Scientist: The target is a tetratricopeptide repeat-containing protein from Jiella avicenniae.

Target sequence: MKVREALVAQDPGHSEWRRDLIVSHWHLATVSPAEARGHYSAALTIAEELSTSGRLAPADGGMIEELRRRLAGLDDCEDAGA

Starting binder: SPMTIEEVAAILKKLLEEYVDAIEKFDEAEQNSDKAPEYEAEVLRTRPPELAVAKEFSEMLNA

A model of the two together, with the target as the first chain:
Amino acid sequence: MKVREALVAQDPGHSEWRRDLIVSHWHLATVSPAEARGHYSAALTIAEELSTSGRLAPADGGMIEELRRRLAGLDDCEDAGA
Amino acid sequence: SPMTIEEVAAILKKLLEEYVDAIEKFDEAEQNSDKAPEYEAEVLRTRPPELAVAKEFSEMLNA
């Protein structure tokens, strides 16, 4: 079955650039811990949009769960810091 | 003189933020105008030439 390969070969919404955005925000979160929540949230939004439109490759499926986990970890720290 | 980790991070942050902004402007142009090719050229111009290096740097910070 080659339907998945055909969908990946087509890039009608610049899925390549969307993945670059996810990666860029991930790196920004790493080098700017004070702004990490905003960057992980932006990356998650983009990853969810790709997933919903069927443009997220199966190999990338784990990134949504990892982004959610990192965001949850930051929320715990912010609540404790009040 | 060698750069600190903070100075490298600031440069990387600026480069990545410019790339993100260019992509967002392309999205808006594609929906609203015939200027999408001009904004596409800006995305290609602003793409960090060493995105693989940014990945390695981030992994080092997480180790």
């Amino acid at each position: 079955m080659k339907v998945r390969e055909a969908l990946v070969a087509q890039d009608p919404g610049h899925s390549e650039w969307r993945r670059d955005l996810i990666v860029s925000h991930w790196h920004l979160a790493t080098v700017s811990p004070a702004e990490a929540r905003g960057h992980y949230s932006a990356a998650l939004t983009i990853a969810e949009e790709l997933s919903t439109s069927g443009r997220l490759a199966p190999a990338d499926g784990g990134m949504i769960e990892e982004l959610r986990r990192r965001l949850a970890g930051l929320d715990d720290c912010e609540d404790a810091g009040a | 003189s060698p750069m600190t980790i903070e100075e490298v991070a600031a440069i990387l942050k600026k480069l990545l933020e410019e790339y993100v902004d260019a992509i967002e402007k392309f999205d808006e142009a594609e929906q609203n105008s015939d200027k999408a090719p001009e904004y596409e050229a800006e995305v290609l111009r602003t793409r960090p030439p060493e995105l693989a290096v940014a990945k390695e740097f981030s992994e080092m910070l997480n180790a």

All structures and outcomes here are computed predictions, untested by experiment.

What do Leu16Ile, Tyr19Asp and Asp27Gln do in the binder's first helix?

Colleague: The variant scores below the starting design and has no reliable placement. Originally, Leu16 rests on the target's Ser24 and Leu28, Tyr19 hydrogen-bonds to its Asp20, and Asp27 forms a salt bridge with its Arg18. Putting aspartate near Asp20 may cause repulsion, though the changes cannot be judged separately.

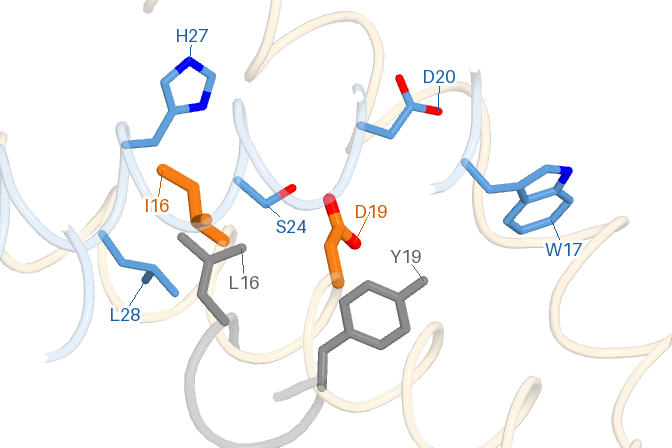
Leu16Ile and Tyr19Asp near target Asp20, Ser24 and Leu28, with old side chains gray, new ones orange and target residues blue. Each close-up shows one of several predicted models, with close polar atoms joined by dashes; the text goes by what most predictions agree on, which may be fewer bonds.

Scientist: And Glu40Asp with Val43Ser, in the second helix?

Colleague: Predicted binding is weaker, with no clear docking. Both original residues lie against the target's Trp17, and shorter or more polar replacements probably cover its ring less well.

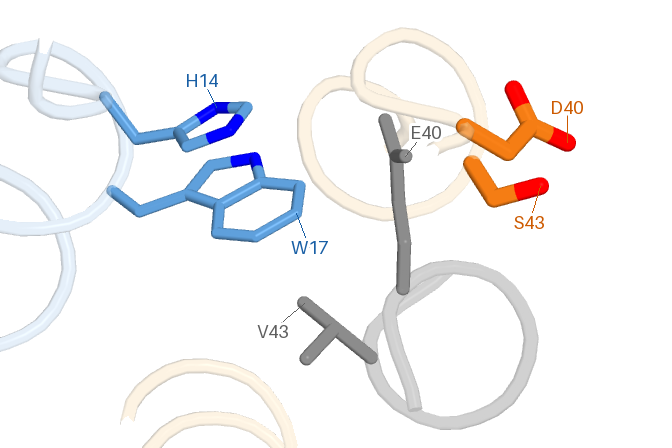
Glu40Asp and Val43Ser beside target His14 and Trp17.

Scientist: What about Ile23Val and Leu61Phe, one in each helix?

Colleague: They score about level with the start, which stays. The smaller Val23 keeps the target's Leu21 but loses Trp17, while Phe61 gives up leucine's contact with target Val31. The binder shifts, and its Tyr19 trades a hydrogen bond to Asp20 for one to Trp17's backbone, perhaps compensating.

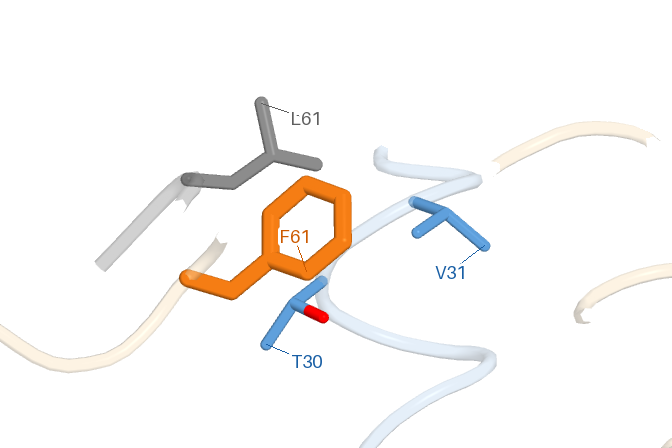
Leu61Phe near target Thr30 and Val31.

Scientist: How does Lys13Ala fare alone?

Colleague: It makes little difference. Lysine lies against the target's Leu28 and pairs with its Glu35, whereas alanine only grazes that area. The salt bridge therefore seems dispensable.

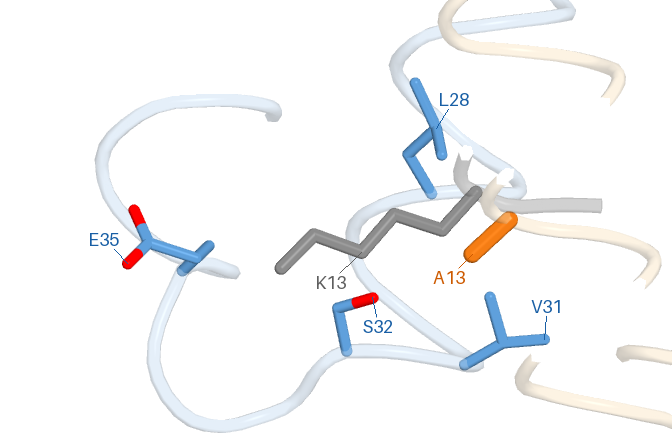
Lys13Ala near target Leu28, Val31, Ser32 and Glu35.

Scientist: What happens with Glu17Tyr, Tyr19Asn and Asp27Tyr in the first helix?

Colleague: This variant scores below the start, and its position on the target is uncertain. It removes Glu17's like-charge approach to the target's Glu35, but also the ring against target Asp20 and the charge paired with Arg18. Those losses may outweigh any relief.

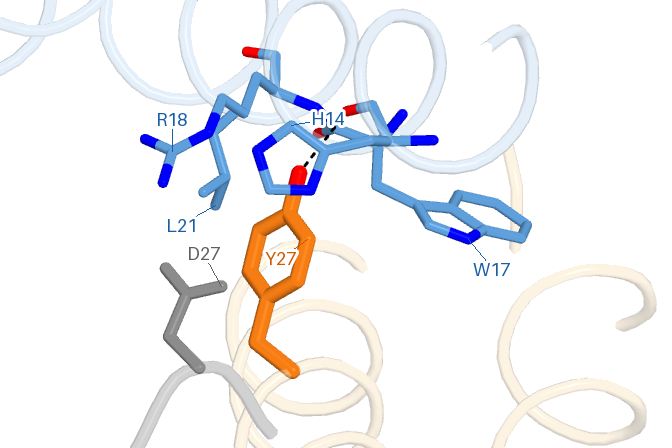
Asp27Tyr among target His14, Trp17, Arg18 and Leu21.

Scientist: And Lys13Phe, Leu16Asp and Ala54Thr?

Colleague: The binder is predicted to bind more weakly and finds no dependable fit. Aspartate replaces a leucine lying against the target's Leu28, where burying a charge would be costly. The new ring at binder position 13, or threonine where Ala54 meets target His27, could also contribute.

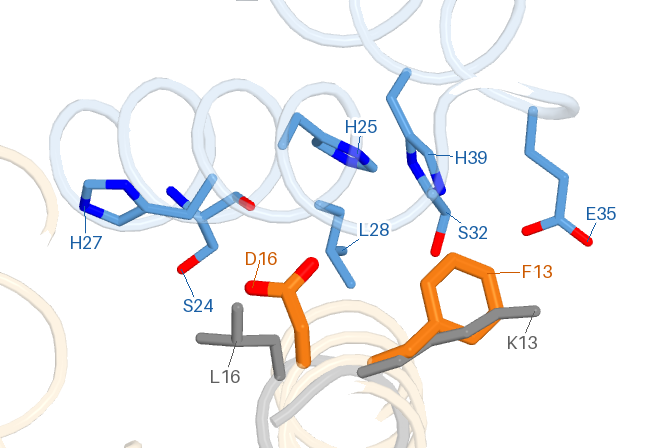
Lys13Phe and Leu16Asp near target Ser24, His27, Leu28 and Glu35.

Scientist: What does Lys13Gln do?

Colleague: The score is essentially unchanged. Glutamine still reaches the target's Leu28 and replaces the Glu35 salt bridge with a hydrogen bond to target Ser32. A neutral polar residue appears acceptable here.

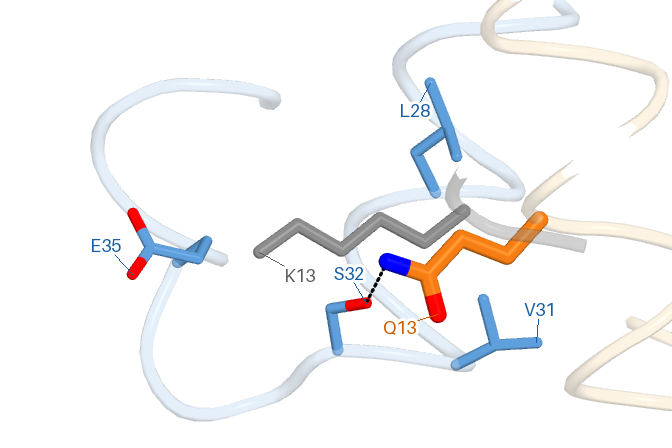
Lys13Gln beside target Leu28, Ser32 and Glu35.

Scientist: How about Lys13Leu with Phe57Leu in the second helix?

Colleague: That pair scores below the start, without a convincing bound arrangement. Leucine cannot pair with the target's Glu35, but neither can the tolerated alanine, and Phe57 has no lasting target contact to lose. The contacts leave this unexplained.

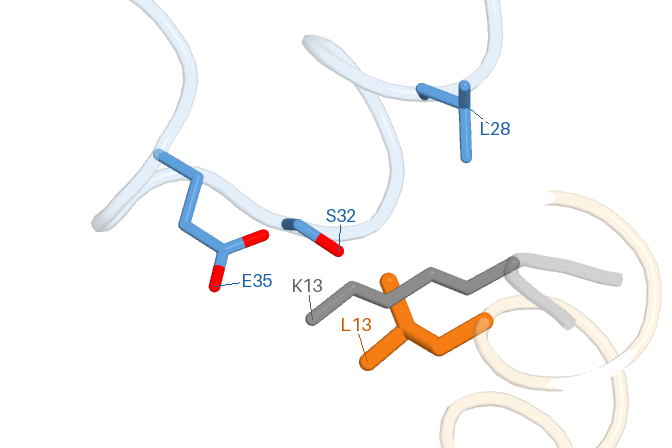
Lys13Leu near target Leu28, Ser32 and Glu35.

Scientist: And Leu61Phe with Asn62Glu, at the binder's C-terminal end?

Colleague: Predicted binding stays about the same, so the start remains the best design so far. The binder shifts, and Phe61 meets the target's Trp26, Met63 and Glu66 instead of Val31. Glu62 loses asparagine's faint contacts with target Thr30 and Arg70. This end seems to change partners without benefit.

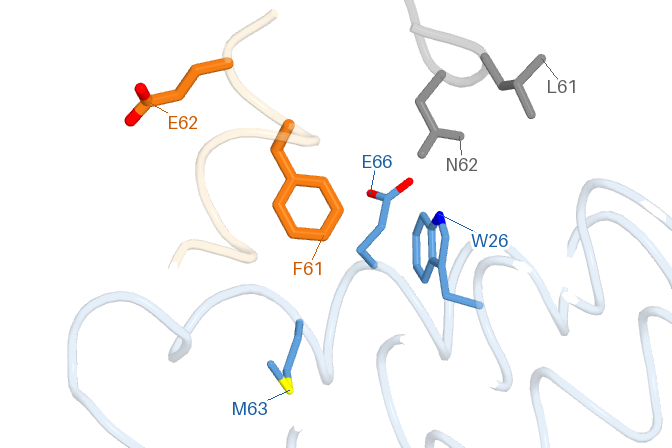
Leu61Phe and Asn62Glu with target Trp26, Met63 and Glu66.

Scientist: What comes of Glu50Asn in the second helix?

Colleague: It scores far above the start and becomes the best design so far. Glutamate has no lasting partner on the target, whereas asparagine hydrogen-bonds to its Ser24. The binder resettles: Leu12 reaches target Leu28, Leu16 moves from Leu28 onto Leu21 and His25, and Glu17 leaves the like-charged Glu35. The short, neutral amide probably allows a closer fit.

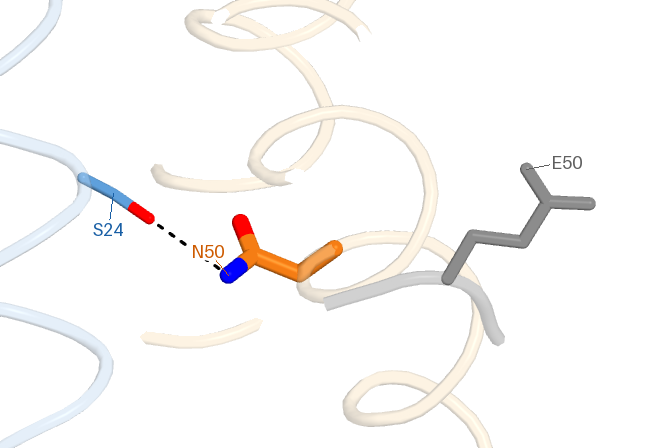
Glu50Asn beside target Ser24.

Scientist: With Asn50 kept, what do Glu40Lys and Phe57Leu do in that helix?

Colleague: Predicted binding is far weaker, and no trustworthy placement emerges. In the best design so far, Glu40 lies against the target's Trp17, and Phe57 covers its His27, Leu28 and Val31. The charge reversal, the smaller side chain or both could be responsible.

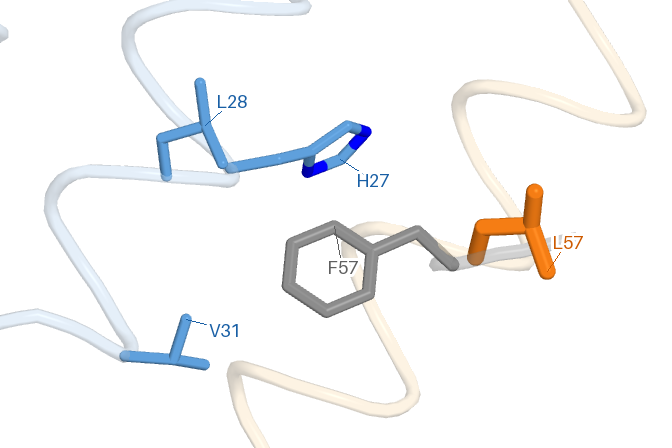
Phe57Leu near target His27, Leu28 and Val31.

Scientist: And Leu12Met in the first helix?

Colleague: It scores below the Asn50 design. Methionine contacts the target's His27 rather than Leu28, which also loses the binder's Phe57 while regaining Leu16. Branched leucine may fill this hydrophobic spot better than a flexible chain.

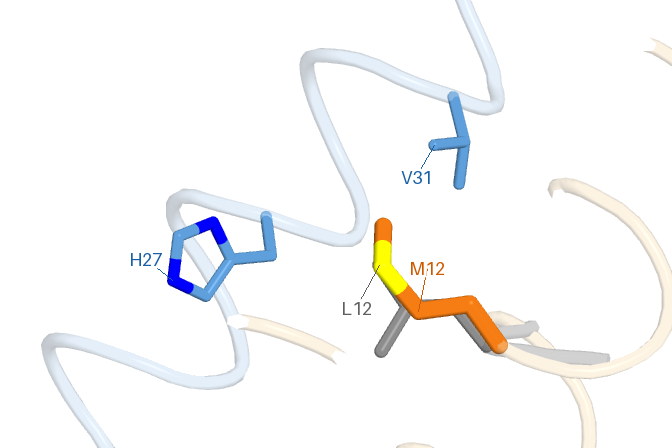
Leu12Met near target His27 and Val31.

Scientist: What about Ala36Gly in the binder's loop?

Colleague: The variant falls far below the best design so far. Neither residue has a lasting target contact, yet Asn50's hydrogen bond to target Ser24 disappears and Leu16 leaves target Leu21, despite new polar contacts elsewhere. Glycine may loosen the link that positions the helices.

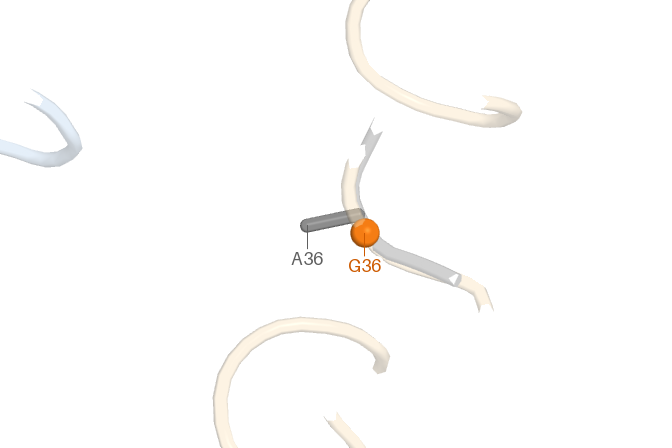
Ala36Gly, with no target residue close enough to draw.

Scientist: How do Ser58Gly and Leu61Ile fare in the second helix?

Colleague: They give weaker predicted binding. Serine brushes the target's His27, while glycine only skims its Arg19, and Ile61 meets target Met63 instead of Val31. The binder shifts, parting Leu12 from target Leu28 and Leu16 from Leu21 and His25. Losing that packing may explain the drop.

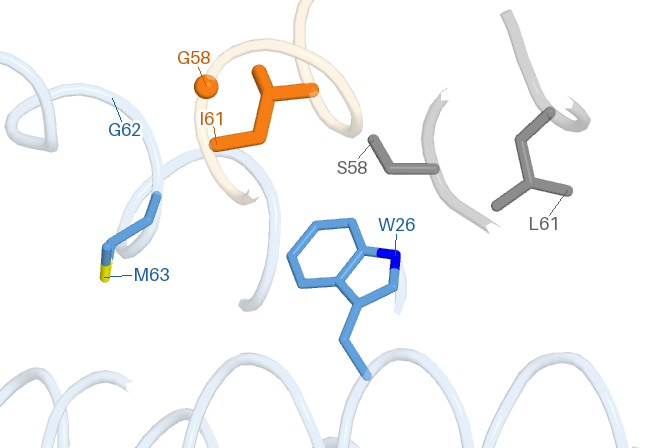
Leu61Ile and Ser58Gly with target Trp26, Gly62 and Met63.

Scientist: And Tyr39Leu, early in that helix?

Colleague: It scores below the Asn50 design. Neither side chain holds onto the target, but the binder moves and loses those same Leu12 and Leu16 contacts. Tyrosine may support the binder's own shape.

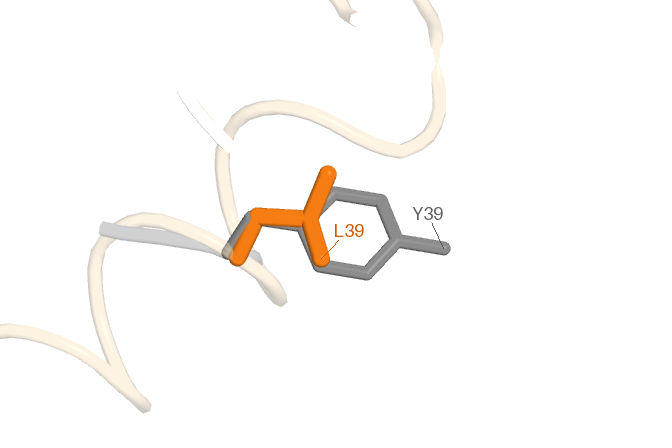
Tyr39Leu, with no target residue close enough to draw.

Scientist: What about Val20Ala in the first helix, with Pro48Lys and Leu61Ile in the second?

Colleague: This variant is predicted to bind more tightly and is now the best design so far. Ala20 keeps valine's contact with the target's Leu21, and Ile61 grazes its Thr30 instead of resting on Val31. Neither residue at binder position 48 engages the target, but neighbouring Arg47 gains a salt bridge to target Glu16. Removing proline may regularize the helix, though no change is isolated.

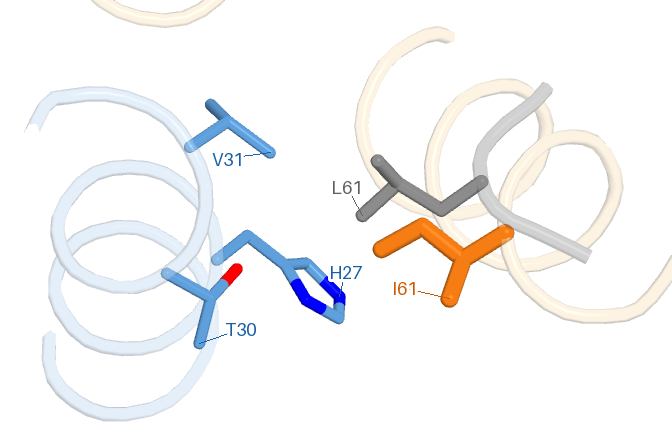
Leu61Ile near target His27, Thr30 and Val31.

Scientist: Building on that, what do Leu15Val, Asp27Ser and Ser58Gly do?

Colleague: They score about the same and are not kept. Ser27 hydrogen-bonds to the target's Arg18, perhaps standing in for the salt bridge. Binder position 15 stays out of steady contact, and position 58 still just brushes target His27. Glu40 loses target Trp17 without evident net cost.

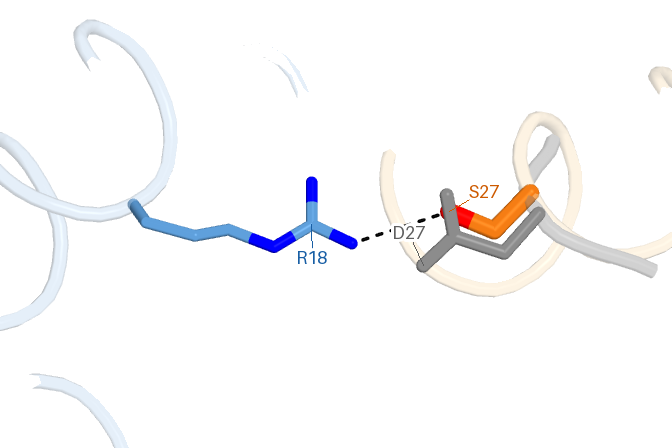
Asp27Ser beside target Arg18.

Scientist: And Phe26Tyr in the first helix with Phe57Leu in the second?

Colleague: The pair scores far above the best design so far and replaces it. Tyr26 keeps the ring against the target's His14 and Trp17 and adds a hydrogen bond to His14. Leu57 retains target His27 and Val31, while Ser58 settles onto His27 and Ile61 onto both, perhaps because leucine leaves more room. Either change could drive the gain, and Phe57Leu also appears in weaker variants, so context may matter.

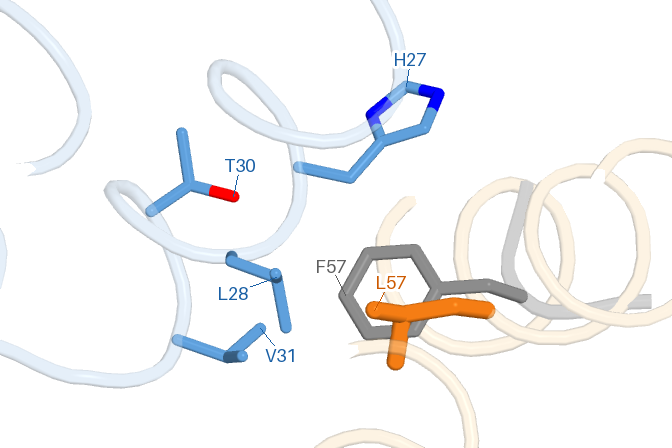
Phe57Leu near target His27, Leu28, Thr30 and Val31.

Scientist: Which design is best overall?

Colleague: That last one, which scores far above the start and has a confidently predicted interface. It carries Val20Ala, Phe26Tyr, Pro48Lys, Glu50Asn, Phe57Leu and Leu61Ile.

Final binder: SPMTIEEVAAILKKLLEEYADAIEKYDEAEQNSDKAPEYEAEVLRTRKPNLAVAKELSEMINA

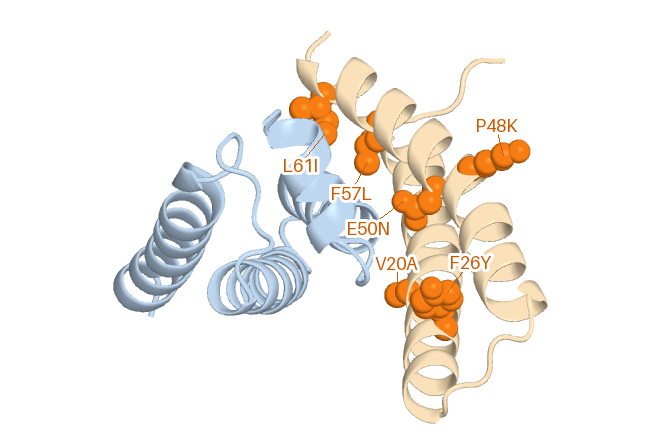
The final complex, with the target pale blue, the binder pale orange and changed side chains as orange spheres.

Scientist: What does this target want from a binder?

Colleague: The predictions favor hydrophobic cover along its helical face. Binder Tyr19, Ile23, Tyr26 and Val43 surround target Trp17. Leucines at binder positions 12 and 16 cover the stretch from target Leu21 to Leu28, with room for a small residue at 20. The aliphatic Leu57 and Ile61 meet target His27 and Val31.

They also favor well-placed polar partners, most clearly a short, neutral amide at binder position 50 for target Ser24. The best design adds Tyr26 for target His14, Tyr19 and Arg47 for Asp20, and Asp27 for Arg18, where serine also seems acceptable. Binder position 13 tolerates alanine or glutamine.

The predictions disfavor methionine at binder position 12, glycine at 36 and leucine at 39, although the last two lie outside the interface. Less certainly, since these changes come in groups, they argue against aspartate at 16, small polar residues at 19 or 43, and replacing Glu40 with aspartate or lysine.